# Design review: a minibinder against the Mut7-C RNAse domain-containing protein

Target sequence: MKLLCDQMLGSLARWLRFMGYDTAYPEPGPDRTLIERARAEDRILLTRDKELAARVPGSVAVRSDVLEEQIREVASKLPLRLVDPLSRCSLCNERLVQVPVDAVDGLVPEGVRSRHREFWKCPSCRRVYWQGSHWDKMVERLGHLDLPRAEGP

Starting binder: QALPPSRRREFMAKMRPLLSRIADALKRGDGEEAERAKDEAMRVFDAYGLNPNYLTYAVNLVNDGDEAAGLRELLEYVSY

This is the structural model for those sequences.
């Protein structure tokens, strides 16, 4: 399942990427550009614009401005689950690569390297991911949404 | 990442209120405002050409309730 968020859903796009979904978040542009991209790339459009959603079959109107409610709204209409929280860069949407601590030397603060053993790096930008308190809070917030885990047999 | 003193002062003047906004939003459970303030903080890092992993670490410290430590880490980062 591939997703496309309009420019008003930047935080939602980052969280969907955190959950493991391929989620496009394009630069601002006219509605026709969003529609064309959603169709060409086989993406489900997520938008706060109810008139745009009405014009695009299979899209999801996201009415709330509260992130957790936005995730619940999407989950009510799509089979949303926590797929793989360390698989995608929240900034670039690229697939992350697990790397040894030596590969992040000079990329993360010493306080991070001294406290963590596992790291994931975006191949396109400087972002490094680790299971720190920011990650713990994101997982905790998703747990409160009671989404099904990936992986049925 | 050493910034010249005037640039360092300018950077910290932008970041201090942003970390404060994140901390205040977290205290009142306003996750949306916290995300907006983090996005603004990231744009400041981008404008200064700075490594975003140092912002993530400062935000971790704010999440842990230690805004002062978060600011101190940013100041050290741009001082060296």
């Amino acid at each position: 399942m591939k997703l496309l968020c309009d420019q008003m859903l930047g935080s939602l796009a980052r969280w969907l990427r955190f959950m493991g979904y391929d989620t496009a978040y394009p630069e601002p542009g006219p509605d026709r550009t969003l529609i064309e991209r959603a169709r060409a790339e086989d993406r489900i459009l997520l938008t706060r614009d109810k008139e745009l959603a009405a014009r695009v079959p299979g899209s999801v109107a996201v009415r709330s401005d509260v992130l957790e409610e936005q995730i619940r709204e999407v989950a009510s209409k799509l089979p949303l689950r926590l797929v793989d929280p360390l698989s995608r860069c929240s900034l670039c949407n690229e697939r992350l690569v697990q790397v040894p601590v030596d590969a992040v030397d000079g990329l993360v603060p010493e306080g991070v390297r001294s406290r963590h053993r596992e790291f994931w790096k975006c191949p396109s930008c400087r972002r490094v991911y680790w299971q720190g308190s920011h990650w713990d809070k994101m997982v905790e917030r998703l747990g409160h949404l009671d989404l099904p885990r990936a992986e049925g047999p | 990442q050493a910034l010249p003193p005037s640039r360092r002062r300018e950077f910290m003047a932008k970041m201090r209120p942003l970390l404060s906004r994140i901390a205040d939003a977290l205290k009142r459970g306003d996750g949306e405002e916290a995300e907006r303030a983090k996005d603004e903080a990231m744009r400041v890092f981008d404008a200064y050409g700075l490594n975003p992993n140092y912002l993530t670490y400062a935000v971790n410290l704010v999440n842990d309730g230690d805004e002062a430590a978060g600011l101190r880490e940013l100041l050290e980062y741009v001082s060296y």

Every structure and effect on binding reported here was computed, not measured.

## Thr56→Glu

Binder Thr56, in helix 3, rested against target Trp130 and His134. What glutamate did to predicted binding was weaken it sharply, so the starting sequence remained the working design. No reliable pose emerged, suggesting that the longer, charged side chain was not accommodated in this sequence context.

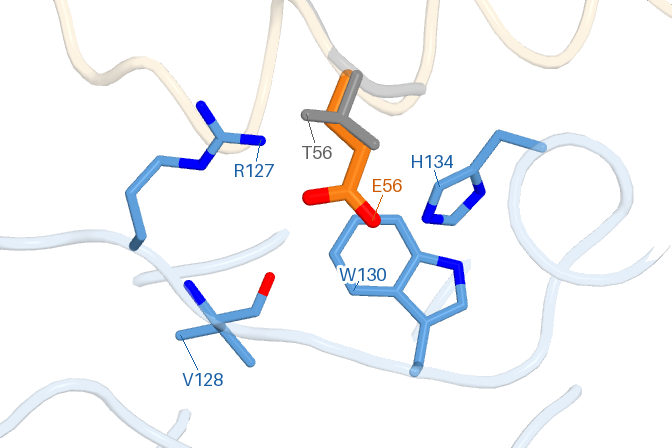
Thr56→Glu overlaid on the earlier pose, with the old side chain gray, the new one orange and target Arg127, Trp130 and His134 blue. In every panel, a dashed line is a polar contact in that particular model; the text follows the consensus of the predictions, so the two can differ.

## Gly31→Phe/Asp39→Glu

In binder helix 2, Gly31 only grazed target Arg141, while Asp39 formed a salt bridge with target Arg14. Predicted affinity went up, and this variant became the working design. Phe31 lay against Arg141, and Glu39 kept the salt bridge while adding a hydrogen bond to target Ser11. The ring's surface, the acid's longer reach or both may have helped.

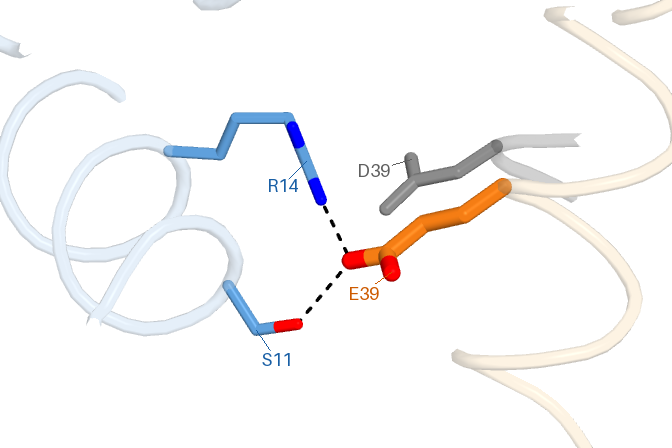
Asp39→Glu with target Ser11 and Arg14.

## Tyr54→Met

Binder Tyr54, in helix 3, covered Val108 and Pro109 of a target loop. With methionine in its place, modelled binding was greatly reduced. The binder could not be placed with confidence, perhaps because a flexible chain substitutes poorly for a flat ring against proline.

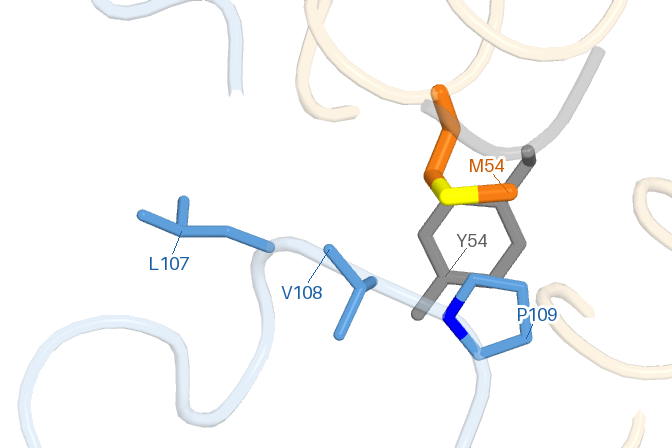
Tyr54→Met with target Leu107, Val108 and Pro109.

## Phe31→Asp/Glu32→Gln

Binder Phe31 leaned on target Arg141. Its neighbor Glu32 paired with that arginine, touched target Val66 and Leu67, and hydrogen-bonded to the backbone of target Leu67 and Glu68. The mutant's predicted binding was much diminished.

Asp31 formed a salt bridge with Arg141 but sat near the like-charged Glu68. Gln32 shifted to target Asp65, and binder Pro52 lost contact with target Arg127. Repulsion and the lost Glu32 contacts probably outweighed the new ion pair.

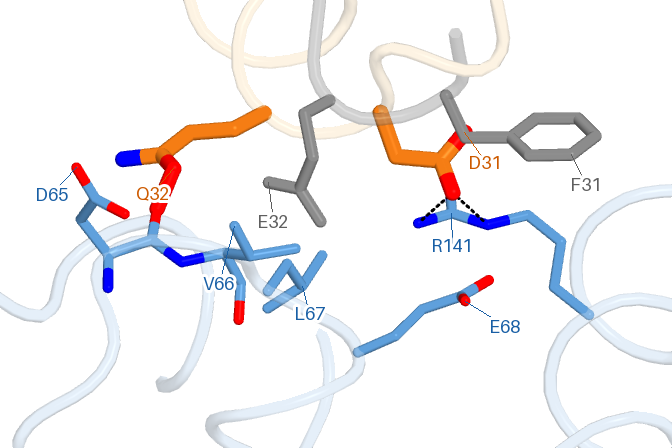
Phe31→Asp/Glu32→Gln with target Asp65, Leu67, Glu68 and Arg141.

## Asn53→Ser

Binder Asn53, in helix 3, hydrogen-bonded to the target backbone at Leu107, Arg126 and Val128, and nestled among target Val108, Arg127, Val128 and Trp130. The model reported severely impaired binding for serine. It gave no dependable pose, plausibly because a short hydroxyl side chain cannot bridge the loop segments that the amide joined.

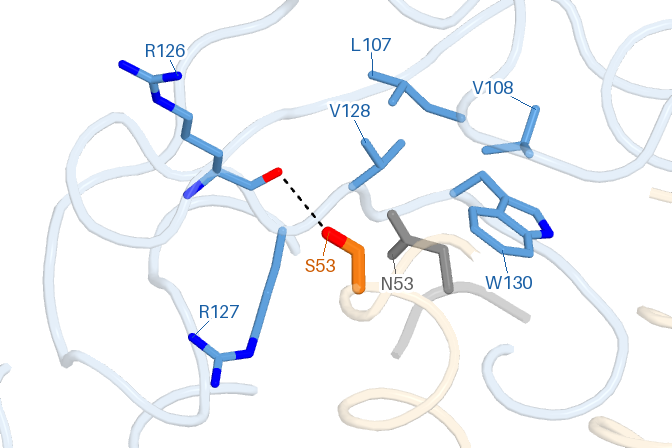
Asn53→Ser with target Leu107, Arg126 and Val128.

## Phe31→Asp/Leu50→Pro

Binder Phe31 contacted target Arg141, and Leu50, in a binder loop, hydrogen-bonded through its backbone to target Arg126. This variant was predicted to leave the binder far less able to bind. No convincing complex formed. Proline may have distorted the loop, but Asp31 had already appeared in a poor variant and could have been responsible.

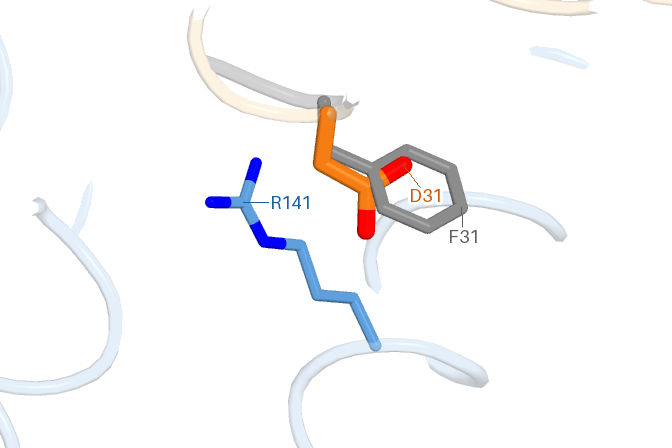
Phe31→Asp overlaid on the earlier pose, with target Arg141.

## Asn53→Val/Tyr54→Trp

Binder Asn53 linked the backbones of target Leu107, Arg126 and Val128, while Tyr54 lay on target Val108 and Pro109. The pair's computed effect was to weaken binding greatly, leaving the pose uncertain. Valine's side chain cannot hydrogen-bond, which may be explanation enough, so tolerance for tryptophan remained unknown.

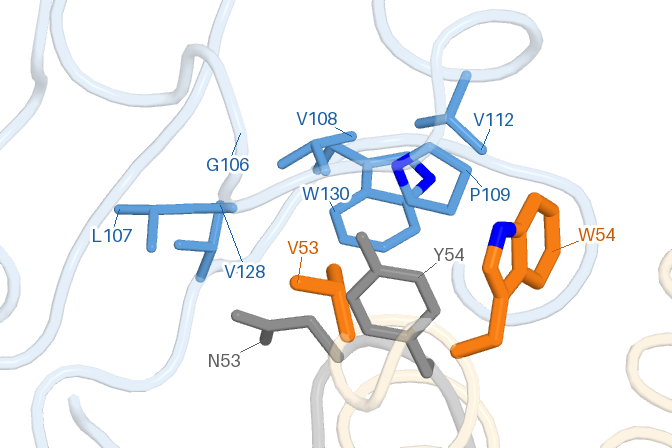
Asn53→Val/Tyr54→Trp with target Leu107, Val108, Pro109 and Val128.

## Phe31→Asp/Asn53→Phe

These mutations replaced the binder's ring against target Arg141 and its amide between the target loops. Predicted affinity fell steeply, and no trustworthy pose was found. Phenylalanine was probably too bulky and nonpolar for position 53, although its effect could not be separated from that of Asp31.

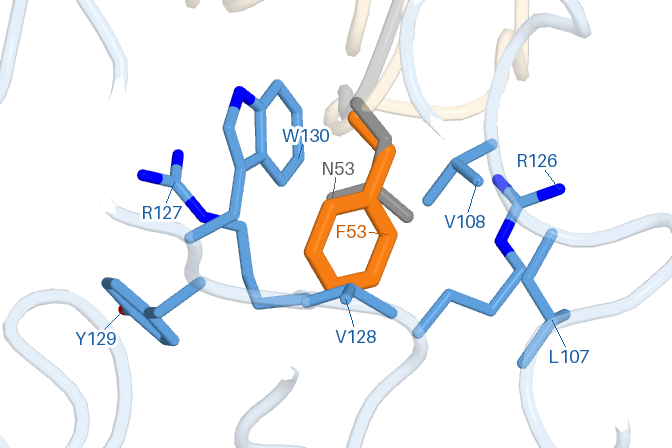
Asn53→Phe overlaid on the earlier pose, with target Leu107, Arg126, Val128 and Trp130.

## Asn63→Tyr

Binder Asn63, further along helix 3, touched only target Lys137. With tyrosine there, predicted binding was greatly enhanced, and the mutation joined the working design.

Tyr63 spread across target Ser133, His134 and Lys137. Elsewhere, binder Phe31 reached Lys137, binder Glu35 hydrogen-bonded to His134, and binder Met42 met target Arg127. Binder Gly49 lost its backbone bond to target Arg126, and Asn53 its contact with target Trp130. Broader coverage of the target helix by the ring likely drove the gain.

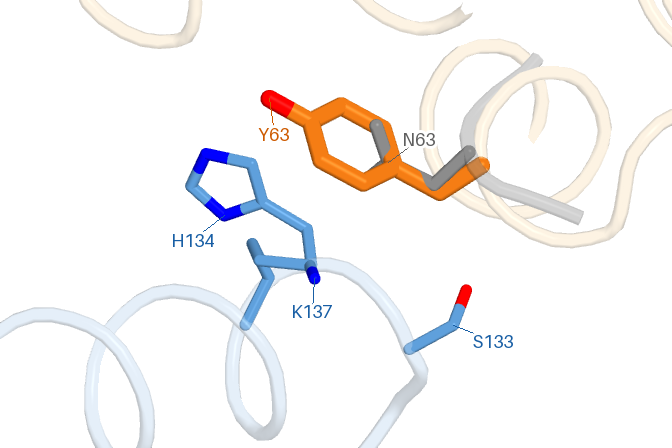
Asn63→Tyr with target Ser133, His134 and Lys137.

## Pro52→Glu/Asn53→Trp

Binder Pro52 began helix 3 against target Arg127, beside Asn53 and its bonds to the target backbone. Modelled binding of the mutant was heavily diminished, with no settled pose. Any attraction between glutamate and Arg127 apparently could not make up for losing the proline and exchanging the small amide for an indole.

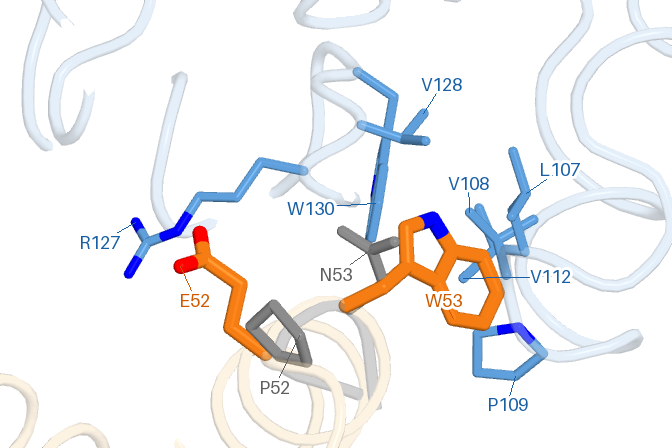
Pro52→Glu/Asn53→Trp overlaid on the earlier pose, with target Val108, Arg127 and Trp130.

## Asn51→Glu/Asn53→Leu

Binder loop residue Asn51, like Asn53, hydrogen-bonded to the backbone of target Leu107. The calculation returned badly impaired binding and no credible placement. Leucine is close to asparagine in size, hinting that position 53 needed polar groups as well as fit, though Glu51 may also have hurt.

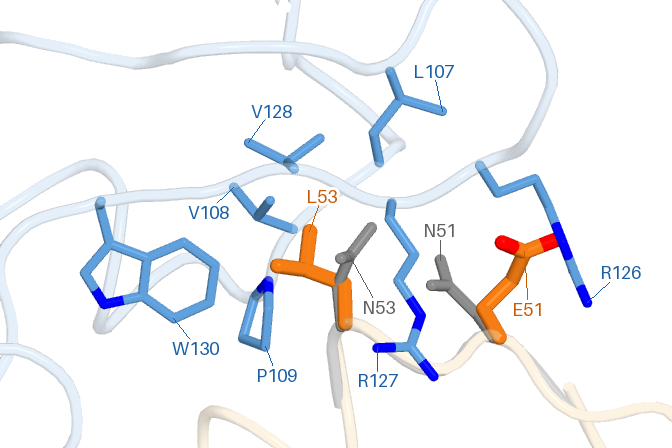
Asn51→Glu/Asn53→Leu overlaid on the earlier pose, with target Leu107, Arg126 and Val128.

## Lys38→Tyr/Thr56→Glu

Binder Lys38, in helix 2, touched target His134, and Thr56 now touched only target Trp130. The variant was predicted to be better able to bind, and both mutations entered the working design.

Tyr38 lay against target Arg14 and His134. Glu56 contacted Trp130, formed a salt bridge with target Arg127 and hydrogen-bonded to His134. Binder Phe31 gained target Trp15 and Met138, binder Glu35 paired with Arg14, and binder Met42 left Arg127.

Thr56→Glu alone had fared very poorly in the starting sequence. Tyr38, the mutations adopted earlier or both may have let it fit, but no variant distinguished these possibilities.

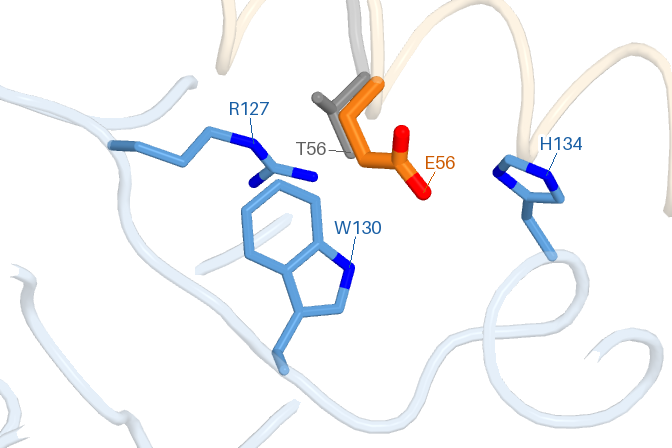
Thr56→Glu with target Arg127, Trp130 and His134.

## Tyr54→Gln/Tyr57→Arg

Binder Tyr54 sat on target Val108 and Pro109, while Tyr57 covered target Pro109, Gly111 and Val112 and hydrogen-bonded to target Arg115. Replacing both weakened predicted binding drastically and left the pose unresolved. This largely nonpolar patch probably preferred rings, and arginine may also have been repelled by Arg115.

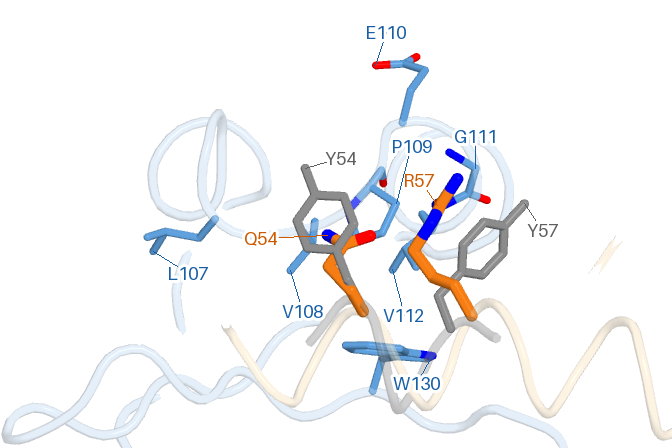
Tyr54→Gln/Tyr57→Arg overlaid on the earlier pose, with target Val108, Pro109, Gly111 and Val112.

## Val59→Ser/Asn60→Arg

In binder helix 3, Val59 touched target His134, while Asn60 sat against target Gly132 and hydrogen-bonded with target Ser133 and His134. Computed affinity dropped far below that of the working design, and no firm pose remained. Arginine may have been too long for this close approach to the target backbone, while serine offered less nonpolar surface than valine.

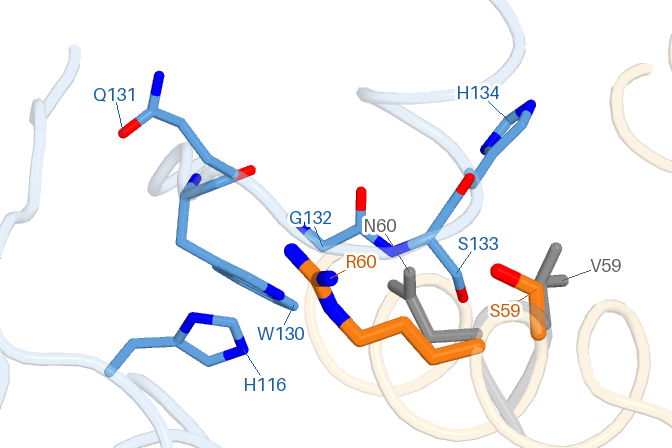
Val59→Ser/Asn60→Arg overlaid on the earlier pose, with target Gly132, Ser133 and His134.

## Asn53→His/Tyr63→Arg

Binder Asn53 bridged the target loops, and Tyr63 covered target Ser133, His134 and Lys137. With both mutations applied, expected binding was strongly reduced.

The binder adopted a different pose. His53 met target Phe18, Tyr129 and Met138 and hydrogen-bonded to target Ser90, while Arg63 touched target Ser11 and bonded to the backbone of target Asp65. These contacts more likely reflected loss of the original anchoring than a useful second site.

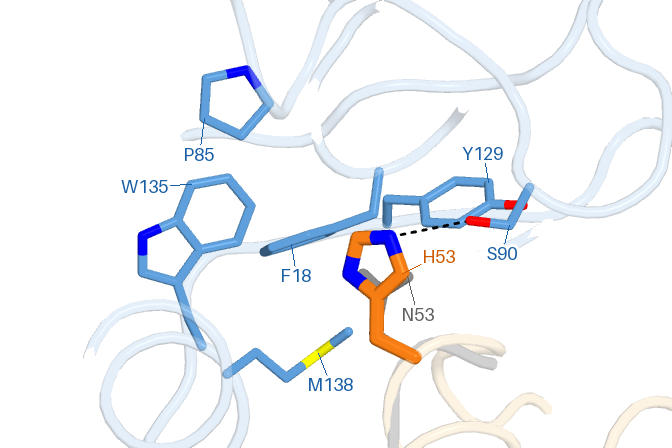
Asn53→His with target Phe18, Ser90, Tyr129 and Met138, the earlier binder overlaid on the variant's pose.

## Ser6→Glu

Binder Ser6, in helix 1, had no lasting contact with the target. The mutant's predicted binding was essentially preserved, and the working design stayed unchanged. Glu6 made no steady contact either, presumably because it lay too far from the interface.

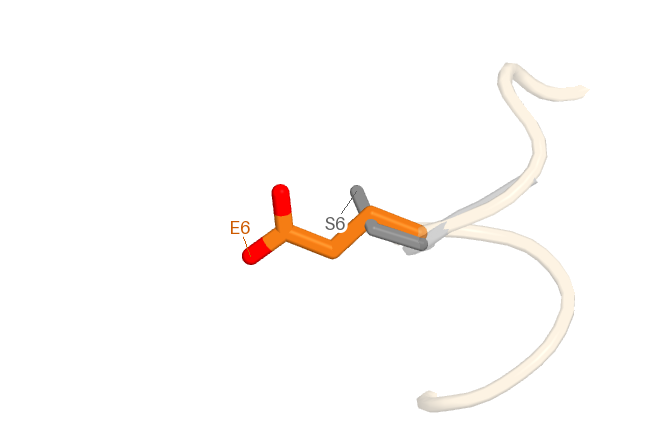
Ser6→Glu, with no target residue near enough to draw.

## Glu35→Tyr/Tyr38→Leu

Binder Glu35 formed a salt bridge with target Arg14 and hydrogen bonds with target Trp15 and His134, while Tyr38 rested on Arg14 and His134. The model indicated greatly impaired binding and could not position the binder reliably. Losing the acid's polar network was a likely cause, possibly compounded by the smaller side chain at 38.

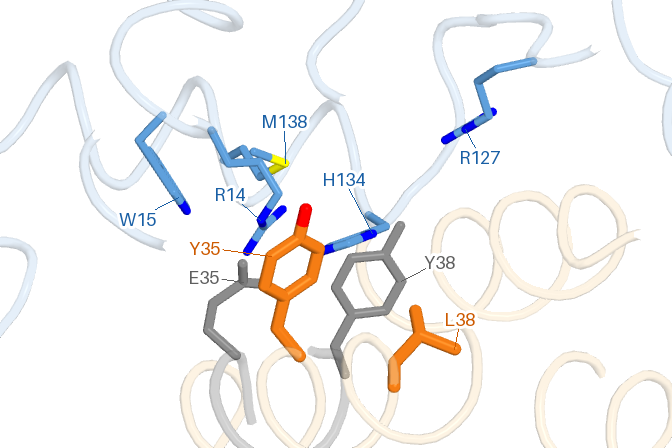
Glu35→Tyr/Tyr38→Leu overlaid on the earlier pose, with target Arg14, Trp15 and His134.

## Phe31→Gly/Asn60→Asp

Binder Phe31 by now contacted target Trp15, Lys137, Met138 and Arg141, and Asn60 bonded to target Ser133 and His134. The variant was predicted to be far less capable of binding, with no well-defined pose. Glycine removed the ring's entire packing surface and may have loosened helix 2, but this variant alone could not exclude a cost from Asp60.

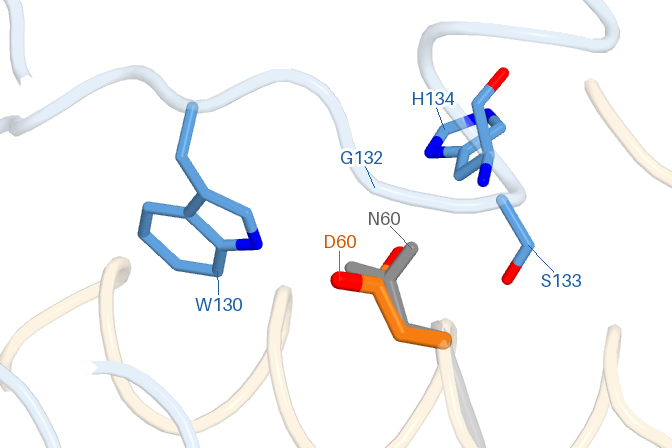
Asn60→Asp overlaid on the earlier pose, with target Trp130, Gly132, Ser133 and His134.

## Asp46→Glu/Asn60→Asp

Binder Asp46, in helix 2, had no persistent target contact, whereas Asn60 engaged target Gly132, Ser133 and His134. The mutations left predicted binding about as it was and were not carried forward.

Glu46 stayed unengaged. Asp60 kept the Gly132 contact and the bonds to the backbone of Ser133 and His134, and added a hydrogen bond to target Trp130. This tolerance suggested that losing Phe31 had been the main problem in the preceding variant.

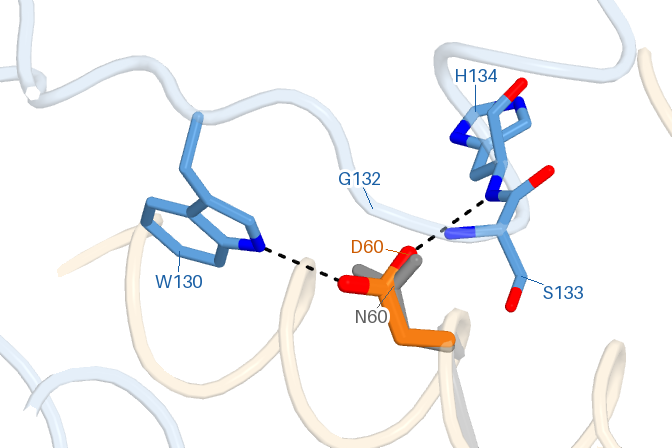
Asn60→Asp with target Trp130, Gly132, Ser133 and His134.

## Gly31→Phe/Lys38→Tyr/Asp39→Glu/Thr56→Glu/Asn63→Tyr

The working design carrying these five mutations was the best overall. Its predicted binding was far better than that of the starting binder, and its interface was modelled with confidence.

Final sequence: QALPPSRRREFMAKMRPLLSRIADALKRGDFEEAERAYEEAMRVFDAYGLNPNYLEYAVNLVYDGDEAAGLRELLEYVSY

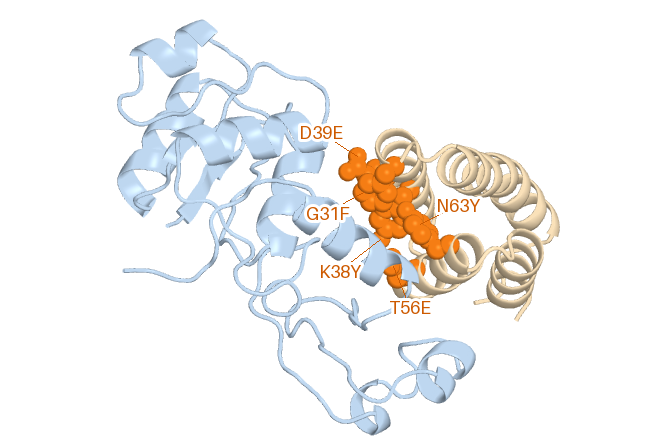
The whole complex, with the target pale blue, the binder pale orange and side chains that differ from the start as orange spheres.

## What the predictions favored

On binder helix 3, the predictions favored asparagine at 53, bonded to the backbone of target Leu107, Arg126 and Val128. Every variant replacing it fared far worse, although only serine was tested alone. Tyrosines at binder 54 and 57 suited the patch around target Pro109, and a tyrosine at 63, across target Ser133, His134 and Lys137, gave the only gain traceable to one mutation. Binder position 60 suited a short hydrogen-bonding residue, asparagine or aspartate. Glutamate at 56 paired with target Arg127, but was accepted only alongside the other adopted mutations.

On binder helix 2, the favored combination was rings at 31 and 38 against the target's helices, glutamates at 35 and 39 around target Arg14, and glutamate at 32 bonded to the backbone of target Leu67. The binder loop at 49–51 added hydrogen bonds to target Arg126 and Leu107.

The predictions argued against replacing binder Asn53 or removing the interface rings. Aspartate at 31, proline at 50 and arginine at 57, 60 or 63 also appeared only in much poorer variants, though always with a second mutation. Glutamates away from the interface, at binder 6 and 46, brought no evident benefit.